# A minibinder against a Campylobacterales GNAT family protein

The target is a GNAT family protein from Campylobacterales, or possibly one domain of it. The site spans its N-terminal strand, a neighbouring helix and nearby loops.

Target sequence: MILENEIIQLRPYILEKDNLILKKQYLDWIQYYENIEYINSVSLLINDDVNFIENSFNRFTAKNSQGFFIYHKDSKKFVGTVKLDKIDFFRKQGEFGIMIAEKDFKNKNIGTFSMELILNYTFKILGLHRIWGGTAQNNIGMQKLFKKFGFKEEGRQRESIYVNGVYQDGFLYGLLKKEWEKN

Starting binder, 70 residues: MRSFRIRLSKEEAKRLLKYAKKYGPLEFILSNMKPSEDGKEVILYLHDEDFKNEELSIAINQVFREFVQQ

All structures and outcomes here are computed from modelled complexes, not measured. Each candidate is built on, and compared with, the best design so far, called the incumbent. Changes always name binder residues.

## The first strand and the binder's body

Suppose L8H+E41T were present, where L8 rests against target M1 and E41 has no lasting partner. Would the binder become poorer?

Yes, it is predicted to be poorer, and the starting design stays. No reliable bound arrangement emerges. A polar histidine may suit the greasy methionine less than leucine does, though E41T could also contribute.

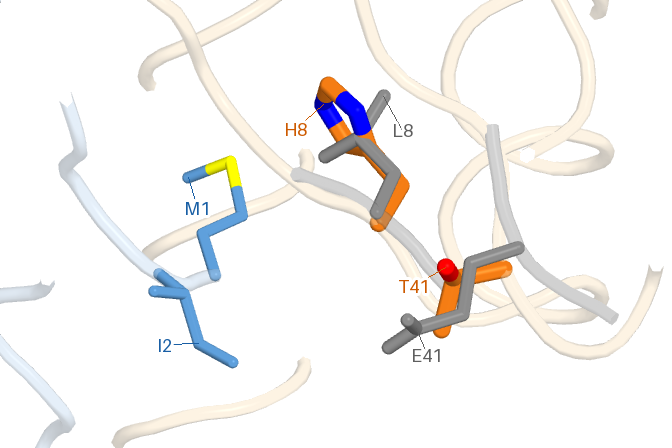
L8H+E41T near target M1 and I2, with old side chains gray, new ones orange and target residues blue. These views use one predicted model apiece and draw its polar contacts as dashes; only those that persist from model to model count as bonds in the text.

L44, in the third strand, makes no regular contact with the target. What is the binding consequence of L44A?

Predicted binding is greatly enhanced, and this becomes the incumbent. A44 makes no regular contact either, but the binder shifts. Its F4, previously against target N120, now also meets L3, L117 and Y121, while S57 loses a hydrogen bond and E12 and I60 lose packing against target M1. The smaller side chain may act indirectly, letting F4 settle into a hydrophobic patch.

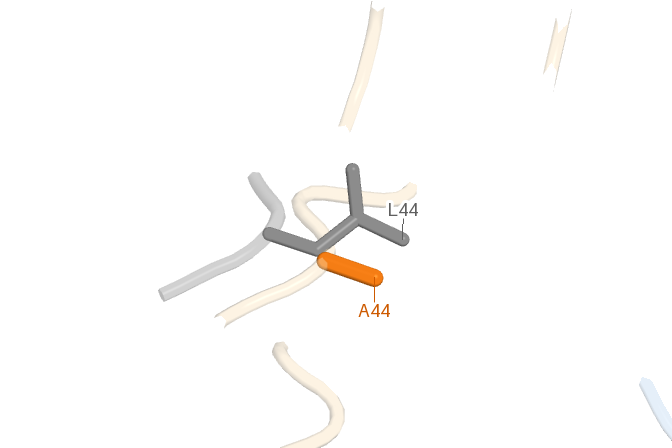
L44A, with no target residue near enough to draw.

## Around the target helix

Binder F4 lies among target L3, L117, N120, Y121 and I125, E12 hydrogen-bonds to the backbone of target M1, and N61 bonds to that of K124 and I125. What is the outcome of F4T+E12V+N61H?

A large predicted reduction, with no dependable docking. Threonine offers little hydrophobic surface, valine has no hydrogen-bonding side chain, and histidine differs from asparagine in shape. Any of these could be responsible.

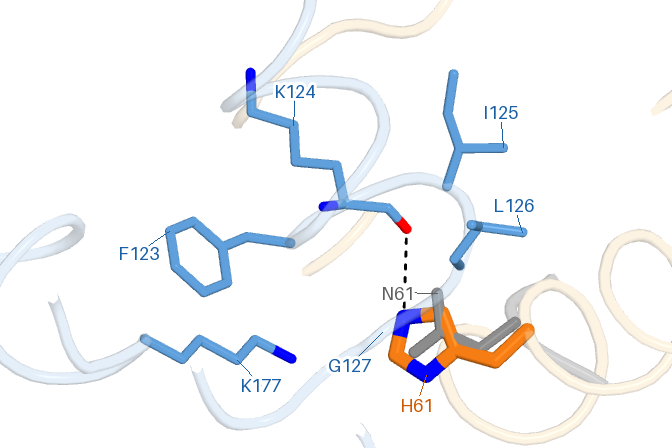
N61H beside target K124, I125, L126 and G127.

Is L46V+N61D+R65S favourable or unfavourable? L46 touches target I125 and N61 bonds to the backbone at the helix end. R65 lies along target F89, K92 and L126 and bonds to the backbone of L126 and G127.

Strongly unfavourable in the prediction, and the complex cannot be placed with confidence. Helix ends like this expose carbonyl oxygens, to which asparagine can donate a hydrogen bond and aspartate cannot. That is one plausible cause, alongside the shorter side chains at 46 and 65.

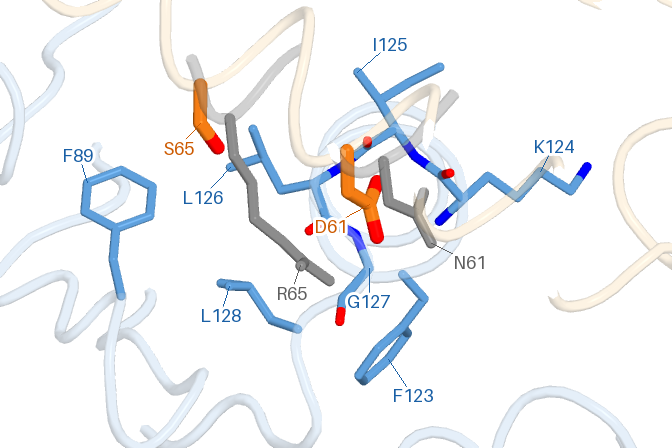
R65S and N61D, overlaid on the incumbent's pose, near target F89 and K124 through L128.

Y19, in the first helix, has no steady partner on the target. Is Y19L harmful or helpful?

Helpful, the model predicts, and it is carried forward. L19 also stays clear of the target, and binder R5 merely loses its packing against target N5. The contacts do not explain the gain.

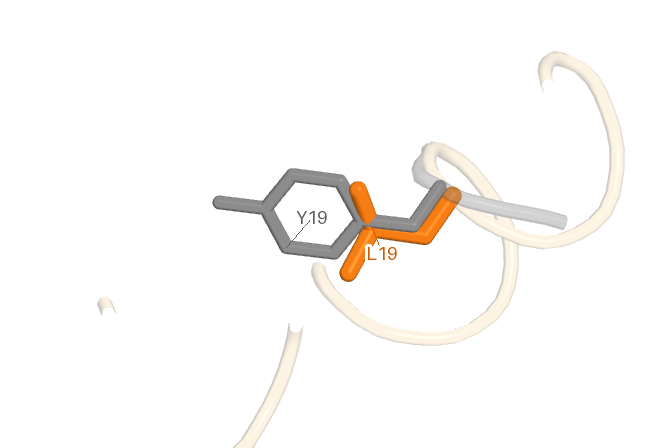
Y19L, with no target residue within drawing range.

Would F4I+R65I be a gain or a loss? F4 fills the patch between target L3 and the helix, while R65 covers target F89 and L126 but brings its positive charge near K92.

A predicted loss. I4 keeps target L117, N120 and Y121 but misses L3 and I125. I65 retains F89 and L126, shedding both the charge conflict and the backbone bonds. The reduced reach at position 4 may be the cost, although the changes are not separated.

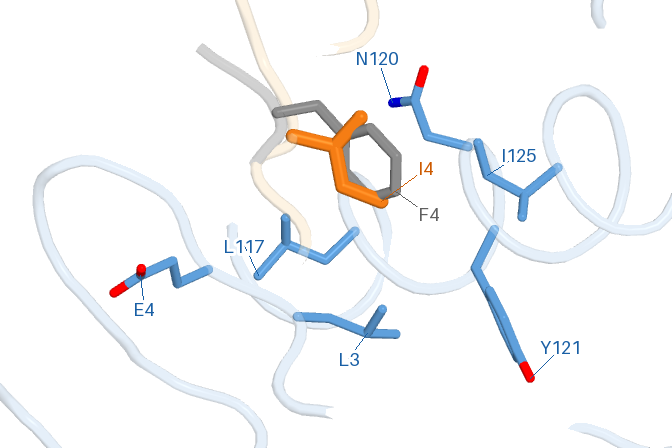
F4I among target L3, L117, N120, Y121 and I125.

Suppose M33F+L46F+R65I were present. M33 has no regular target contact, L46 touches target I125, and R65 spans F89, K92 and L126. Would binding weaken?

No, it is expected to strengthen, and all three changes join the incumbent. F33 remains off the interface, F46 keeps target I125, and I65 lies against F89 and L126. Fuller coverage of I125 or relief from K92's charge could help, but no single change can take the credit. R65I's presence here does point suspicion at F4I in the previous candidate.

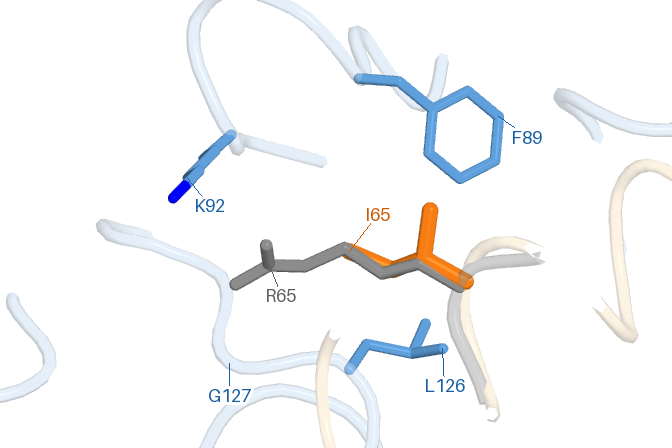
R65I beside target F89, K92, L126 and G127.

## The binder's N-terminal loop and strand

The binder's own M1 and K52 have no lasting target contacts, while F4 occupies its hydrophobic patch. How does M1P+F4I+K52E affect binding?

Predicted binding is sharply reduced. The binder moves, and I4 meets target N120, K124 and I125 instead of reaching L3, L117 and Y121. Binder R2 finds target W180 and N183, but F46 loses I125 and S3 loses a hydrogen bond to E6. Leaving the patch probably matters, though the other changes may add to the damage.

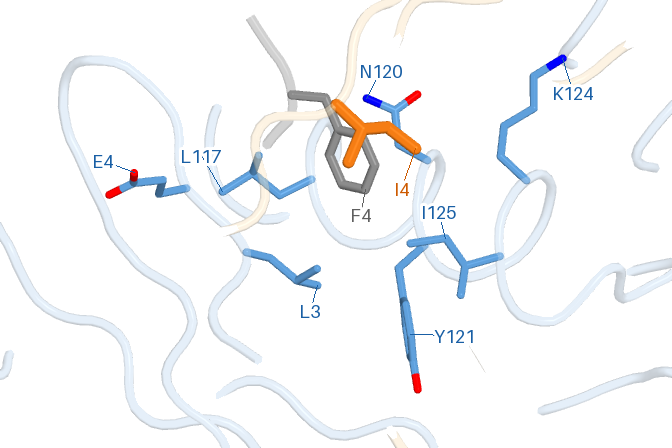
F4I with target L3, L117, N120, Y121, K124 and I125.

What is the outcome of F4I+L16V, given that F4 bridges the target's strand and helix and L16 has no steady partner?

A predicted reduction. V16 stays off the target, and I4 again touches only N120, K124 and I125. Binder R5 gains a salt bridge to target E6 while S3 loses a bond to it. With F4I faring poorly in varied company, a short, branched side chain seems unable to replace the ring.

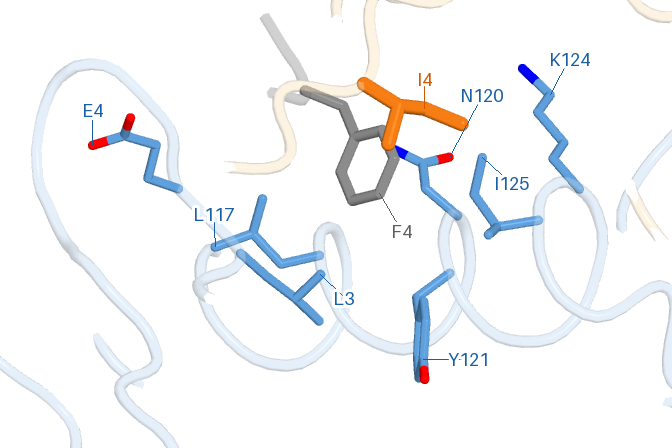
F4I near target L3, E4, L117, N120, Y121, K124 and I125.

Binder R2 touches target N5 and F113, I6 sits against M1 and I125, and E12 bonds to the M1 backbone. Is R2T+I6M+E12W favourable or unfavourable?

Unfavourable, as computed. T2 only grazes target N120 and K124, and W12 leans on M1 without the hydrogen bond. M6 extends its contacts to target L3 and Y121, but any benefit appears outweighed by the interactions surrendered.

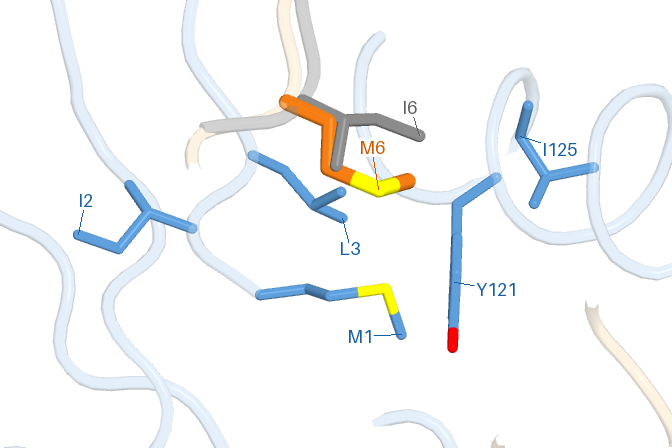
I6M among target M1, I2, L3, Y121 and I125.

## The binder's helices and the strand pairing

Neither P25, in the second helix, nor I58, in the fourth, regularly touches the target. Is P25I+I58L harmful or helpful?

Helpful in the prediction, and both changes are kept. Neither new residue engages the target, but binder R5 gains a salt bridge with target E4. Isoleucine suits a helix better than proline, and leucine better than isoleucine, so steadier helices are a possible explanation.

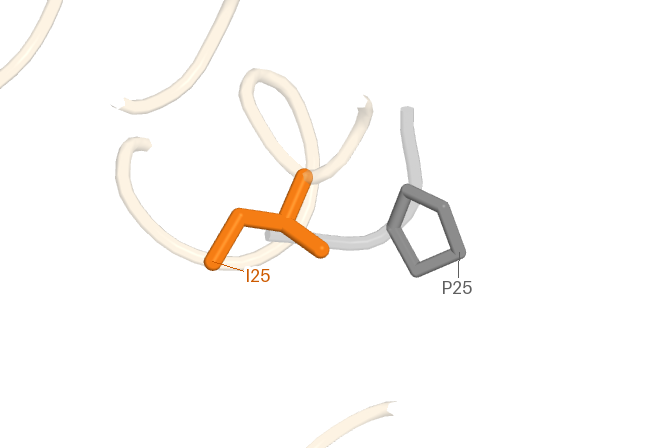
P25I, with no target residue close enough to show.

Binder R5 pairs its backbone with target E4 and forms a salt bridge to it, I6 touches M1 and I125, and V68 rests on F89 and L126. Would R5E+I6F+V68H be a gain or a loss?

A large predicted loss. E5 only brushes the target strand, plausibly repelled by E4. F6 adds target L3, while H68 trades L126 for Q66 and a bond to the K63 backbone. Binder R2 also loses its partners. The charge reversal is a likely culprit, but is not tested alone.

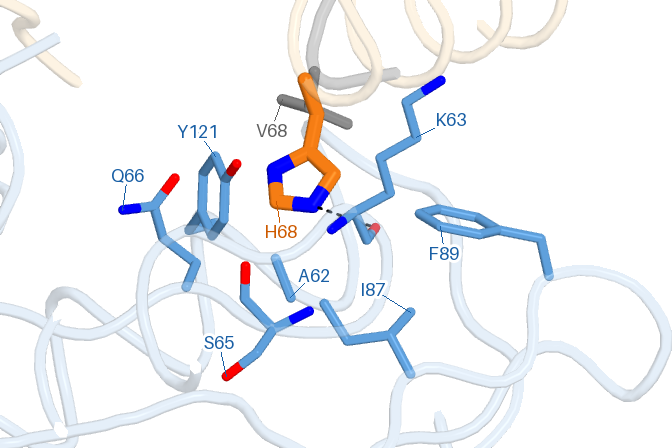
V68H near target K63, Q66, F89 and Y121.

Suppose F4L+R7Y+F46G were present. F4 fills its patch, R7 pairs with the target I2 backbone and forms a salt bridge to E4, and F46 covers I125. Would the binder become poorer?

Yes, much poorer by prediction. L4 misses target L117, and G46 loses I125. Y7 keeps the backbone pairing but swaps the salt bridge for a hydrogen bond. Thinner hydrophobic coverage and the lost charge probably combine, and glycine may loosen its loop.

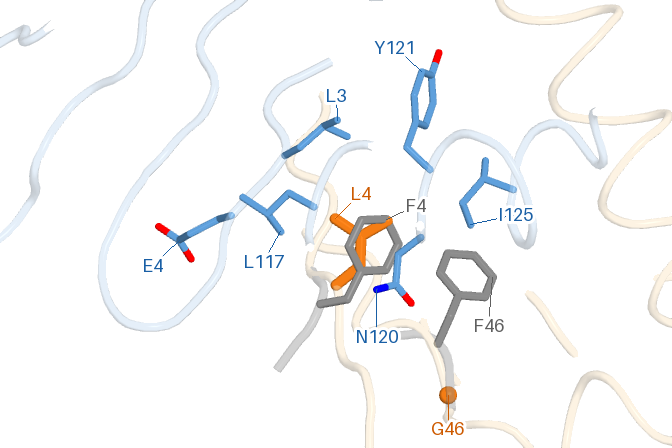
F4L and F46G around target L3, L117, N120, Y121 and I125.

Binder D48, in the third helix, forms a salt bridge with target K124. What is the binding consequence of D48W?

Predicted binding is essentially unaltered, so the incumbent stays. W48 hydrogen-bonds to target N120 and lies against K124 and W180, while binder R2 loses N5, F113 and its salt bridge to E116. The new contacts seem roughly to balance the lost ones.

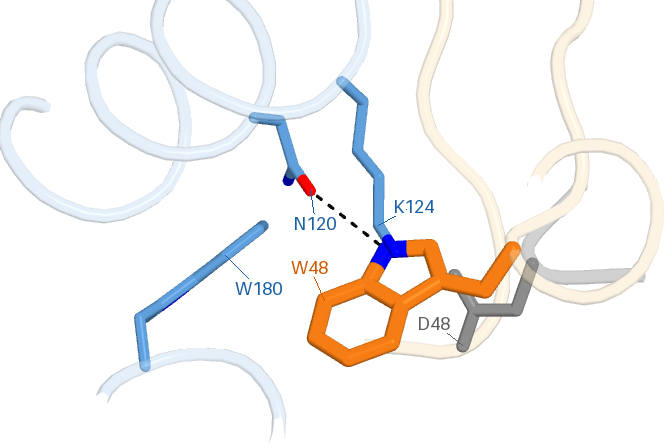
D48W beside target N120, K124 and W180.

Binder R7 engages target I2 and E4, and F64 lies against M1 and I125. What is the outcome of R7P+F64L?

A steep predicted reduction, with no credible bound arrangement. Proline lacks the backbone NH used in strand pairing and cannot form the salt bridge, which probably disrupts this edge. The smaller L64 may contribute too.

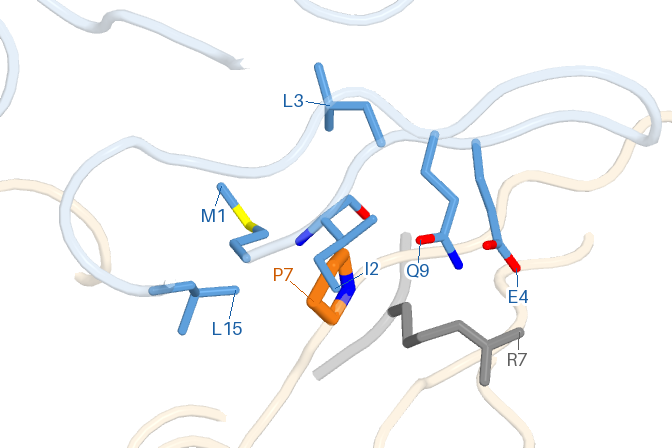
R7P, overlaid on the incumbent's pose, near target M1, I2, L3 and E4.

## What the target wants

The best design carries Y19L+P25I+M33F+L44A+L46F+I58L+R65I. It is predicted to bind far better than the start, with a confidently modelled interface.

Its sequence: MRSFRIRLSKEEAKRLLKLAKKYGILEFILSNFKPSEDGKEVIAYFHDEDFKNEELSLAINQVFIEFVQQ

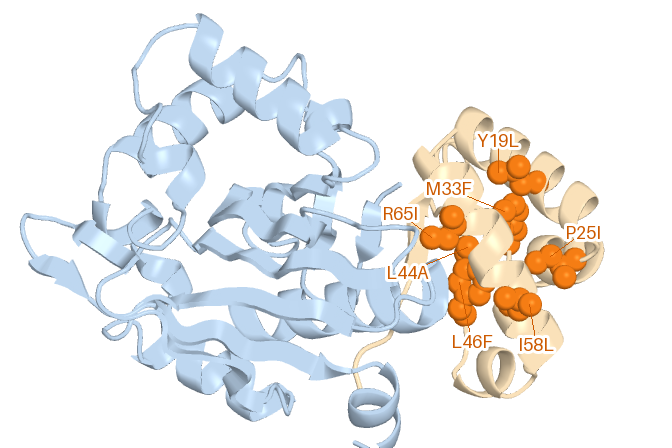
The whole final complex, with the target pale blue, the binder pale orange and side chains that differ from the start as orange spheres.

The predictions favour a binder strand that pairs with target I2 and E4, with arginines at 5 and 7 meeting E4's negative charge. They favour phenylalanine at 4, spanning target L3, L117, N120, Y121 and I125. Hydrophobic I6, L8, F46 and F64 cover target M1 and I125, while I65 and V68 cover F89 and L126. N61 and E12 supply hydrogen bonds to exposed target backbone. Position 48 accepts either aspartate or tryptophan beside target K124.

The predictions argue against smaller residues at 4 or 46, an acid at 5, proline at 7 and replacing N61, though all were tried alongside other changes. They also reward attention to positions off the interface: L44A and Y19L each improve predicted binding without any steady target contact of their own.